# Changing a nanobody against a SiaC family protein

The target is a SiaC family regulatory phosphoprotein domain-containing protein from Bacteroidota, possibly one domain of it: MEDLFVQGTDSLPNISFRISGELKITGRALPEDANAFFRPLLDWLRDFSADEINIEFNLDYFNTSVSKQLLDMFKIIEGNPANKVINIKWMYEDGDDEMLESGEIYSEMLKRFHFTFHKYAEIIE

The starting nanobody, numbered sequentially along its chain: QVQLQESGGGLVQAGGSLRLSCAASGRNSSLDAMGWFRQAPGKEREFVTAIIIDSGITNYADSVKGRFTISRDNAKNTAYLQMNSLKPEDTAVYYCAGVQVSEGGRGLLTRYWGQGTQVTVSS

Predicted starting complex, target first:
Amino acid sequence: MEDLFVQGTDSLPNISFRISGELKITGRALPEDANAFFRPLLDWLRDFSADEINIEFNLDYFNTSVSKQLLDMFKIIEGNPANKVINIKWMYEDGDDEMLESGEIYSEMLKRFHFTFHKYAEIIE
Amino acid sequence: QVQLQESGGGLVQAGGSLRLSCAASGRNSSLDAMGWFRQAPGKEREFVTAIIIDSGITNYADSVKGRFTISRDNAKNTAYLQMNSLKPEDTAVYYCAGVQVSEGGRGLLTRYWGQGTQVTVSS
Repeated sequence: MEDLFVQGTDSLPNISFRISGELKITGRALPEDANAFFRPLLDWLRDFSADEINIEFNLDYFNTSVSKQLLDMFKIIEGNPANKVINIKWMYEDGDDEMLESGEIYSEMLKRFHFTFHKYAEIIE
Repeated sequence: QVQLQESGGGLVQAGGSLRLSCAASGRNSSLDAMGWFRQAPGKEREFVTAIIIDSGITNYADSVKGRFTISRDNAKNTAYLQMNSLKPEDTAVYYCAGVQVSEGGRGLLTRYWGQGTQVTVSS
């Protein structure tokens, strides 16, 4: 199996899923059809395993349909016993208490994941 | 806002069983997940179990796995916690938790709490 890359847009996230276990999802997630967008990602993750998985999660916006896909995605990773150590960096903008709270809720549902929460500053130009 | 009401707590001997219920009501009472937390005297609130409403996928804390079972009745908007083989260390206030997508349009998750119900397991 090969690394999975998806180039993002203003409304679709950048995806970098490496067979090494380095997984990144960044940007903004507002696909018109969340099932269609996530299906190849979920299929890739079903075939994938690594001793150590390191996830960078950095979405500044996503909708309800993406929320449900993200939970399924995380559960696929958690449910595979060949994935021995699962770390996730949950990134959020300073002052975005809703994103932080959402990450805390996911951490309560995904007990095999070791969450770290990383605040970043708003960029003012 | 969704309101959560627990019932079914009480006093039971070690090895016994209890069944807790949590009914969700109020405007926009449709939940994406439901679960149970507990808080023993002098300790922080800890996760016990959760169920994802649409898929039925469950998760359990290691300390209760094999003894506790979460289920749901979507028609009644209610979650149940069957607690078997109870131990004195299961003594706590049990809080129902509901998870709902935020109404702010961002698809973020928000958690709601019930008032709690006391479970006491005597040795």

All structures and outcomes here are computed predictions, untested by experiment.

## Isoleucine in place of Arg106

Is predicted binding tighter, looser or the same with isoleucine in place of the binder's Arg106 in CDR3?

Much looser, so the starting design remains the incumbent. Arginine hydrogen-bonds to the backbone of target Asp60, lies against Tyr61 and forms salt bridges with Asp96 and Glu98. Isoleucine lacks the reach and charge for this acidic patch, which may be why no reliable bound arrangement emerges.

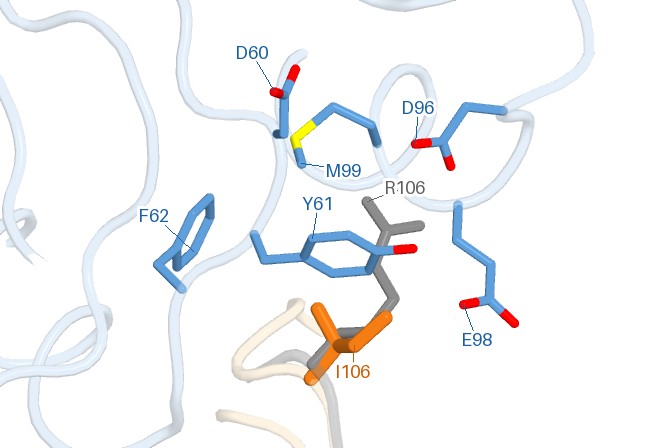
Isoleucine in place of Arg106 near target Asp60, Tyr61, Asp96 and Glu98, with the old side chain gray, the new one orange and target residues blue. Each close-up shows one of several predicted models, with close polar atoms joined by dashes; the description keeps to bonds found in a majority of the models.

## Leucine in place of Ala33

Does leucine in place of Ala33, in CDR1, weaken predicted binding?

No, it strengthens it, and this design becomes the incumbent. Alanine only grazes target Met109, whereas leucine rests against Leu71 on a target helix. Binder Phe37 also gains contact with Met109. Filling a hydrophobic gap plausibly outweighs the CDR3 contacts lost with target Ile105 and Ser102.

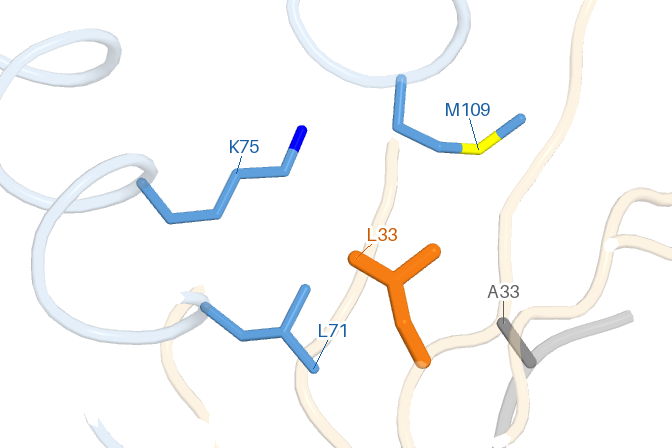
Leucine in place of Ala33, with target Leu71, Lys75 and Met109.

## Threonine in place of Val101

Is threonine in place of Val101, in CDR3, likely to gain or lose affinity?

Likely to lose it, so valine stays. Valine fits against target Thr64, Ser67 and Lys68, while threonine keeps only Ser67. The two are similar in shape, so trading a methyl for a hydroxyl seems to suit this helical surface poorly.

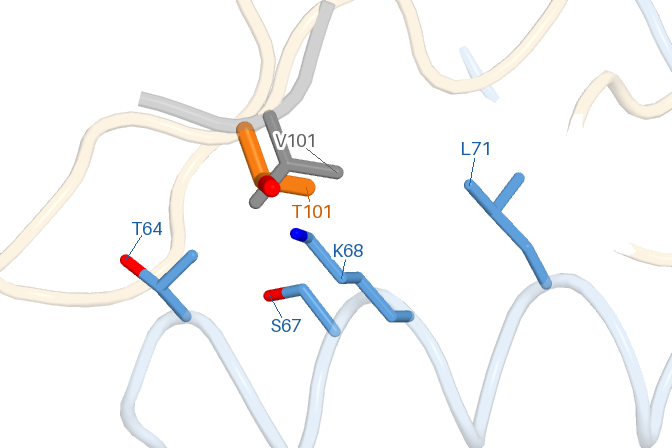
Threonine in place of Val101, with target Thr64, Ser67 and Lys68.

## Proline in place of Gly107

With proline in place of Gly107, in CDR3, does the modelled binder hold on more or less avidly?

Far less avidly, and glycine is kept. Glycine's backbone hydrogen-bonds to target Ser67. Proline loses that bond and meets Glu98 instead, while neighbouring binder Arg106 loses its bond to Asp60. The rigid ring probably forces the loop out of shape.

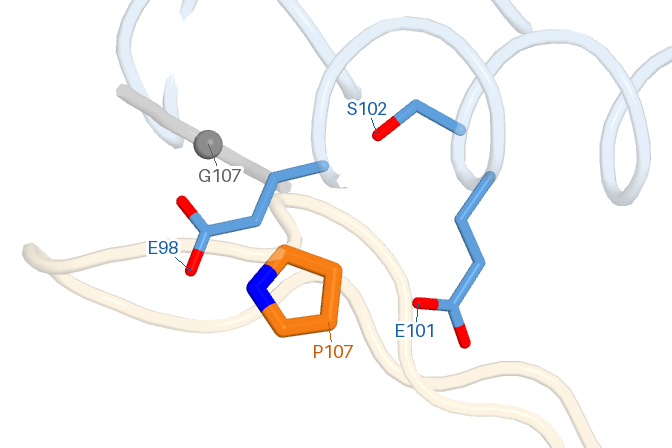
Proline in place of Gly107 near target Glu98 and Ser102, with the old binder overlaid on the new pose.

## Leucine in place of Met34, methionine in place of Arg111

Do leucine in place of Met34 (CDR1) and methionine in place of Arg111 (CDR3) help predicted binding, hurt it or neither?

They help, and both pass into the incumbent. Neither residue at 34 touches the target consistently. Methionine at 111 gives up arginine's salt bridge with target Glu108 but lies along Ile105, Glu108 and Met109. A flexible nonpolar chain may suit this largely hydrophobic helix face, though the credit cannot be divided between the changes.

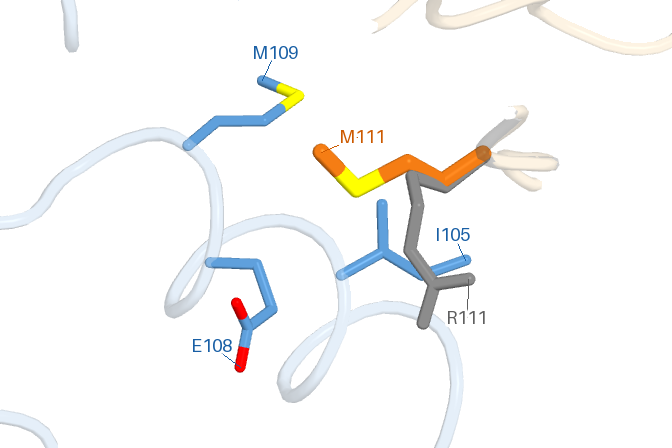
Methionine in place of Arg111, with target Ile105, Glu108 and Met109.

## Valine in place of Ile52, leucine in place of Ile57

Should you expect valine in place of Ile52 and leucine in place of Ile57, both in CDR2, to alter binding?

Yes, for the better in the prediction, and both are carried forward. Ile52 touches target Leu71, Asp72 and Lys75, the smaller valine only Lys75. Leucine at 57 adds Lys75 to its contacts with Asp72 and Ile76. Together they may let CDR2 settle more comfortably against this helix.

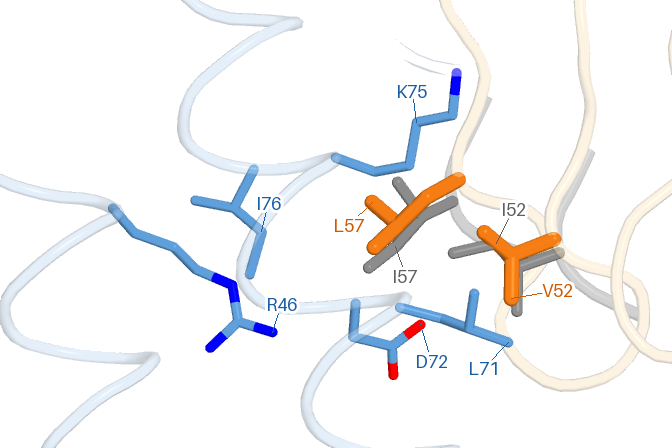
Valine in place of Ile52 and leucine in place of Ile57, with target Leu71, Asp72, Lys75 and Ile76.

## Leucine in place of Ala50

What is the verdict on leucine in place of Ala50, in CDR2: tighter, looser or the same?

Predicted binding is much looser, so alanine stays. Alanine just brushes target Lys75 and Met109. Leucine presses on Met109, but binder Phe37 loses that residue, Val52 loses Lys75 and Asn59 loses Glu78. The extra bulk appears to displace its neighbours.

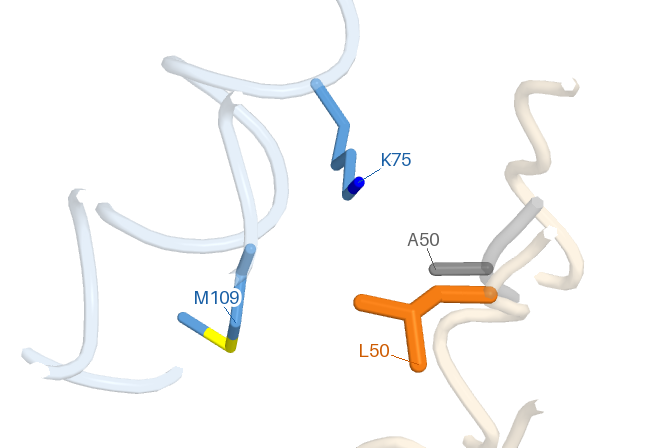
Leucine in place of Ala50, with target Lys75 and Met109.

## Tyrosine in place of Asn59

Might tyrosine in place of Asn59, in CDR2, make a weaker binder?

Yes, a far weaker one by prediction, and the incumbent stands. Asparagine hydrogen-bonds to target Lys75 and touches Glu78. Tyrosine leans on Lys75 and bonds to Asp72 instead, while binder Ser55 loses its own bond to Asp72 and Val52 loses Lys75. The ring is probably too large for this polar network.

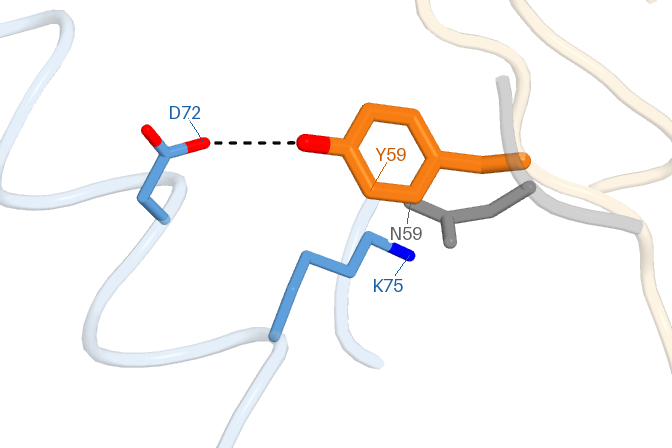
Tyrosine in place of Asn59 near target Asp72 and Lys75, with the old binder overlaid on the new pose.

## Isoleucine in place of Leu33, threonine in place of Asn59

Is affinity likely to rise or fall with isoleucine in place of Leu33 and threonine in place of Asn59?

Likely to fall, so neither is kept. Leu33 now sits against target Met109, and isoleucine touches both Met109 and Leu71. Threonine preserves the hydrogen bond to Lys75 and the contact with Glu78. These contacts do not explain the decline, and either change could be responsible.

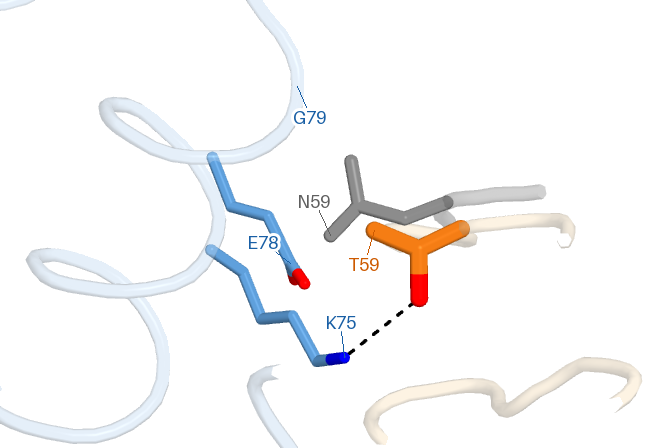
Threonine in place of Asn59, with target Lys75, Glu78 and Gly79.

## Aspartate in place of Leu108, phenylalanine in place of Leu109

With aspartate in place of Leu108 and phenylalanine in place of Leu109, both in CDR3, is modelled binding more or less avid?

Far less avid, and both leucines remain. Leu108 nestles among target Phe62, Glu98 and Met99. Aspartate abandons the two hydrophobic partners and brings its negative charge close to Glu98. Phenylalanine still touches Ser102, Ile105 and Tyr106 and adds Ser67, but loses the backbone hydrogen bond to Ser102. Charge repulsion is a plausible cause, though neither change is tested alone.

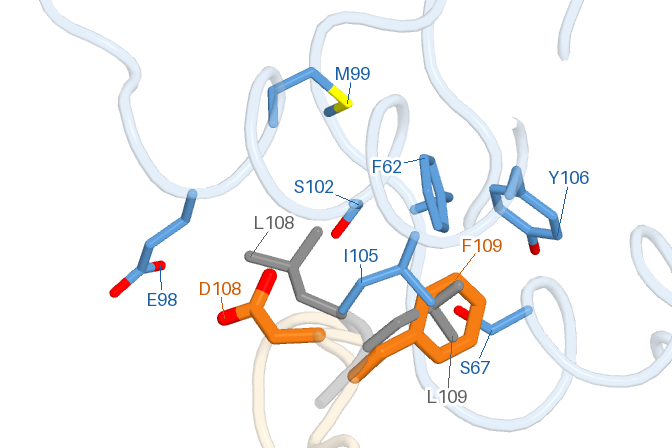
Aspartate in place of Leu108 and phenylalanine in place of Leu109, with target Phe62, Glu98, Met99, Ser102 and Tyr106.

## Methionine in place of Gly105, tyrosine in place of Arg106

How do methionine in place of Gly105 and tyrosine in place of Arg106 rate: helpful, harmful or neutral?

Harmful to predicted binding, so the incumbent holds. Glycine only skims the target from Tyr61 to Thr64. Both new CDR3 side chains lie against Tyr61, but arginine's bond to Asp60 and salt bridge with Asp96 disappear. As with isoleucine at 106, the missing charge may matter, although methionine could contribute too.

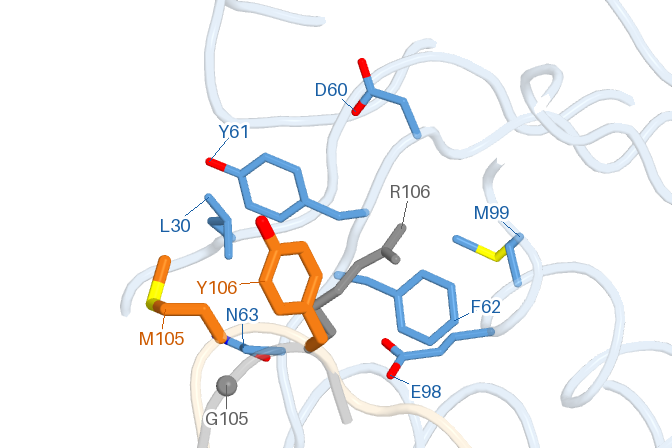
Methionine in place of Gly105 and tyrosine in place of Arg106, with target Asp60, Tyr61 and Phe62.

## Tryptophan in place of Ile53

Should tryptophan in place of Ile53, in CDR2, leave binding intact or change it?

It is predicted to leave it about intact, and the incumbent keeps isoleucine. Neither side chain makes lasting contact with the target, so the large ring presumably has little to gain or disturb.

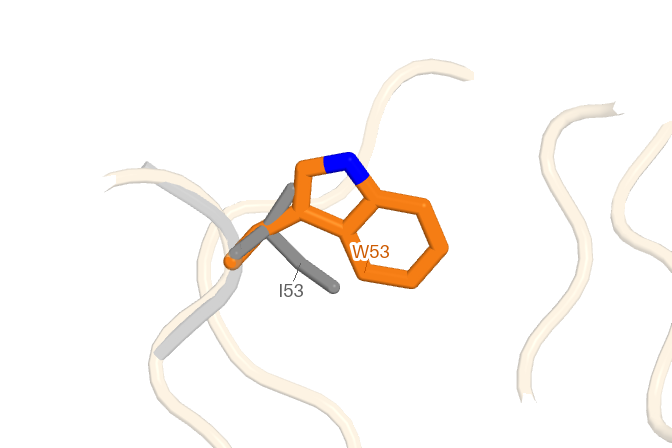
Tryptophan in place of Ile53, with no target residue near enough to draw.

## Valine in place of Asp32, glutamine in place of Leu108

Tighter, looser or the same with valine in place of Asp32 (CDR1) and glutamine in place of Leu108?

Looser, the prediction says, and both are dropped. Valine touches target Lys68 and Leu71 but cannot make aspartate's salt bridge with Lys68. Glutamine keeps Glu98 and, like aspartate at 108, loses Phe62 and Met99. Either the lost charge pair or the lost hydrophobic fit could account for the result.

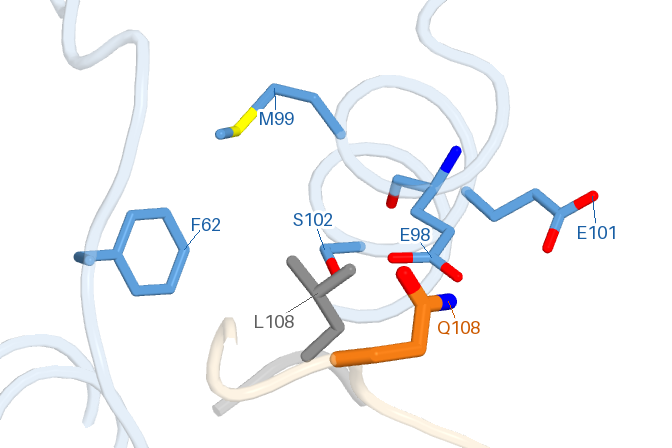
Glutamine in place of Leu108, with target Phe62, Glu98 and Met99.

## Alanine in place of Leu33, isoleucine in place of Val52

Would alanine in place of Leu33 and isoleucine in place of Val52, both starting residues, weaken the binder?

Yes, greatly in the model, so the incumbent is unchanged. Alanine hardly reaches target Met109, and binder Met111 loses that contact too. Isoleucine touches Leu71 as well as Lys75. Reopening the gap at 33 may hurt, but this pair does not show how much each change costs.

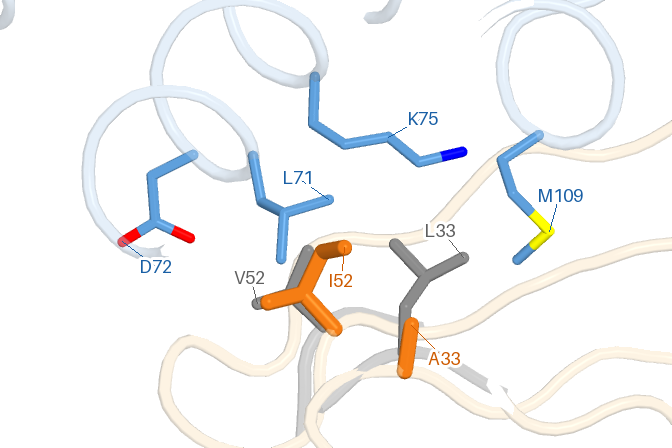
Alanine in place of Leu33 and isoleucine in place of Val52, with target Leu71, Lys75 and Met109.

## Isoleucine in place of Leu31

Is isoleucine in place of Leu31, in CDR1, likely to gain or lose affinity?

Likely to gain it, and this design takes over as the incumbent. Neither residue is in steady contact with the target. Elsewhere, binder Val52 gains target Leu71 and Phe37 loses Glu108. Any effect is presumably indirect, and the contacts offer no clear explanation.

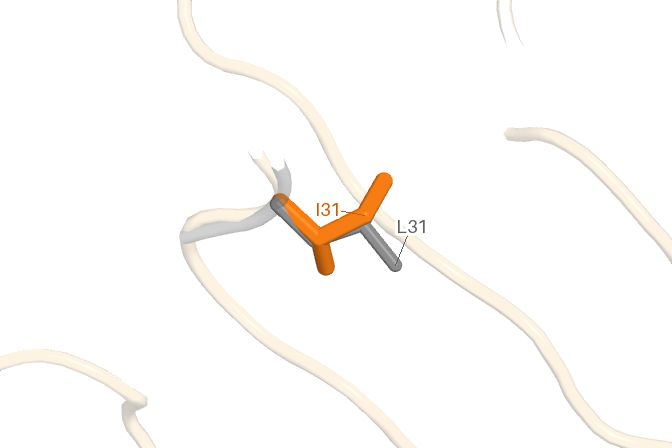
Isoleucine in place of Leu31, with no target residue near enough to draw.

## Isoleucine in place of Val52

With isoleucine in place of Val52 as the only change, is predicted binding more or less avid?

Far less avid, so valine stays. Both residues touch target Leu71 and Lys75, but with isoleucine, binder Leu57 loses Lys75. One extra carbon may crowd CDR2. This suggests that isoleucine also contributes to the loss when paired with alanine at 33.

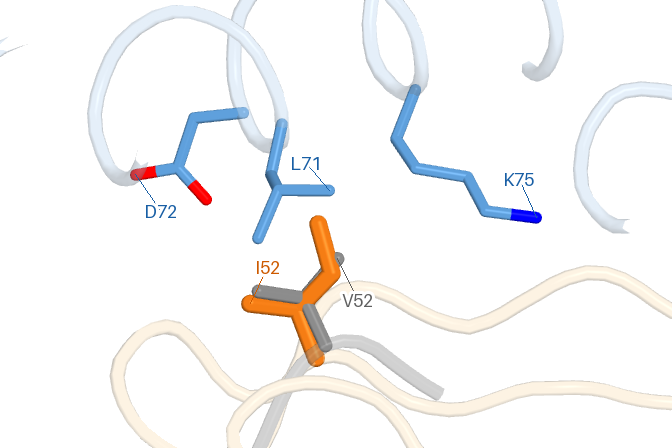
Isoleucine in place of Val52, with target Leu71, Asp72 and Lys75.

## Methionine in place of Gly107

Does methionine in place of Gly107 help, hurt or do nothing?

It hurts predicted binding badly, and glycine remains. Methionine trades the hydrogen bond to target Ser67 for one to Phe62's backbone, and touches Phe62, Asn63 and Ser67. Meanwhile, binder Leu108 loses Phe62 and Met99, and Leu109 loses its bond to Ser102. Together with proline, this suggests the loop needs glycine's small size and flexibility.

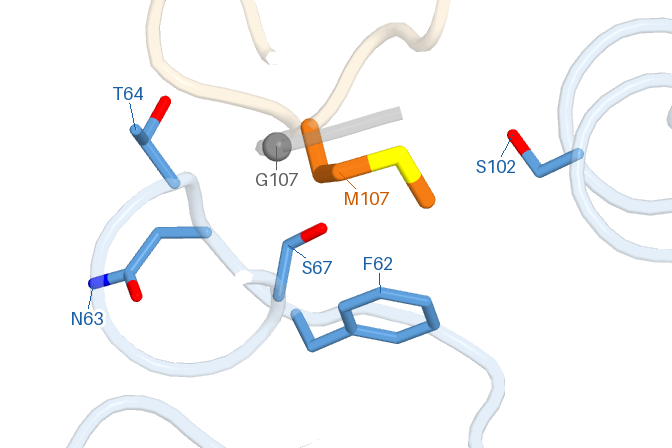
Methionine in place of Gly107, with target Phe62, Asn63, Ser67 and Ser102.

## What this target wants from a binder

The best design overall carries Ile31, Leu33, Leu34, Val52, Leu57 and Met111. It is predicted to bind far better than the start, with a confidently modelled interface: QVQLQESGGGLVQAGGSLRLSCAASGRNSSIDLLGWFRQAPGKEREFVTAIVIDSGLTNYADSVKGRFTISRDNAKNTAYLQMNSLKPEDTAVYYCAGVQVSEGGRGLLTMYWGQGTQVTVSS

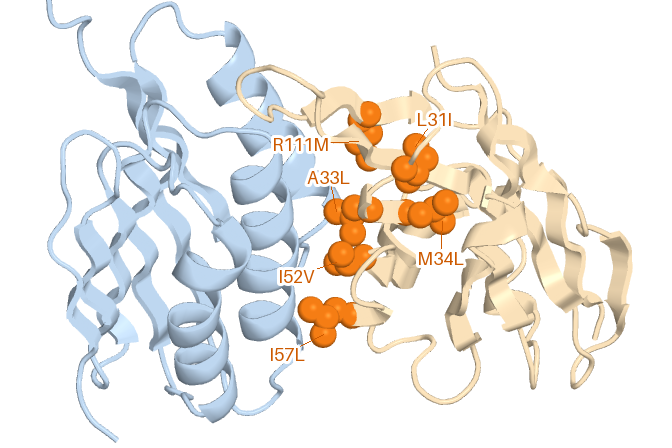
The final complex, target pale blue and binder pale orange, with side chains that differ from the start as orange spheres.

In CDR3, the predictions favor Arg106 reaching target Asp60 and Asp96, glycine at 107 bonding to Ser67, and nonpolar side chains around them. Binder Val101 meets Thr64 and Ser67, Leu108 meets Phe62 and Met99, Leu109 meets Ile105 and Tyr106, and Met111 meets Ile105 and Met109.

In CDR1 and CDR2, they favor closely sized hydrophobic residues: Leu33 against target Met109, and Val52 and Leu57 along the helix bearing Leu71 and Lys75. Polar partners complete the fit, with binder Asp32 pairing with Lys68, Ser55 with Asp72 and Asn59 with Lys75. Isoleucine is preferred at 31 despite making no steady contact.

They disfavor extra bulk at binder positions 50, 52 and 59, replacing Arg106 or Gly107, and a hydroxyl at 101. Polar or acidic residues at 108 also look unfavorable, though that evidence comes only from paired changes.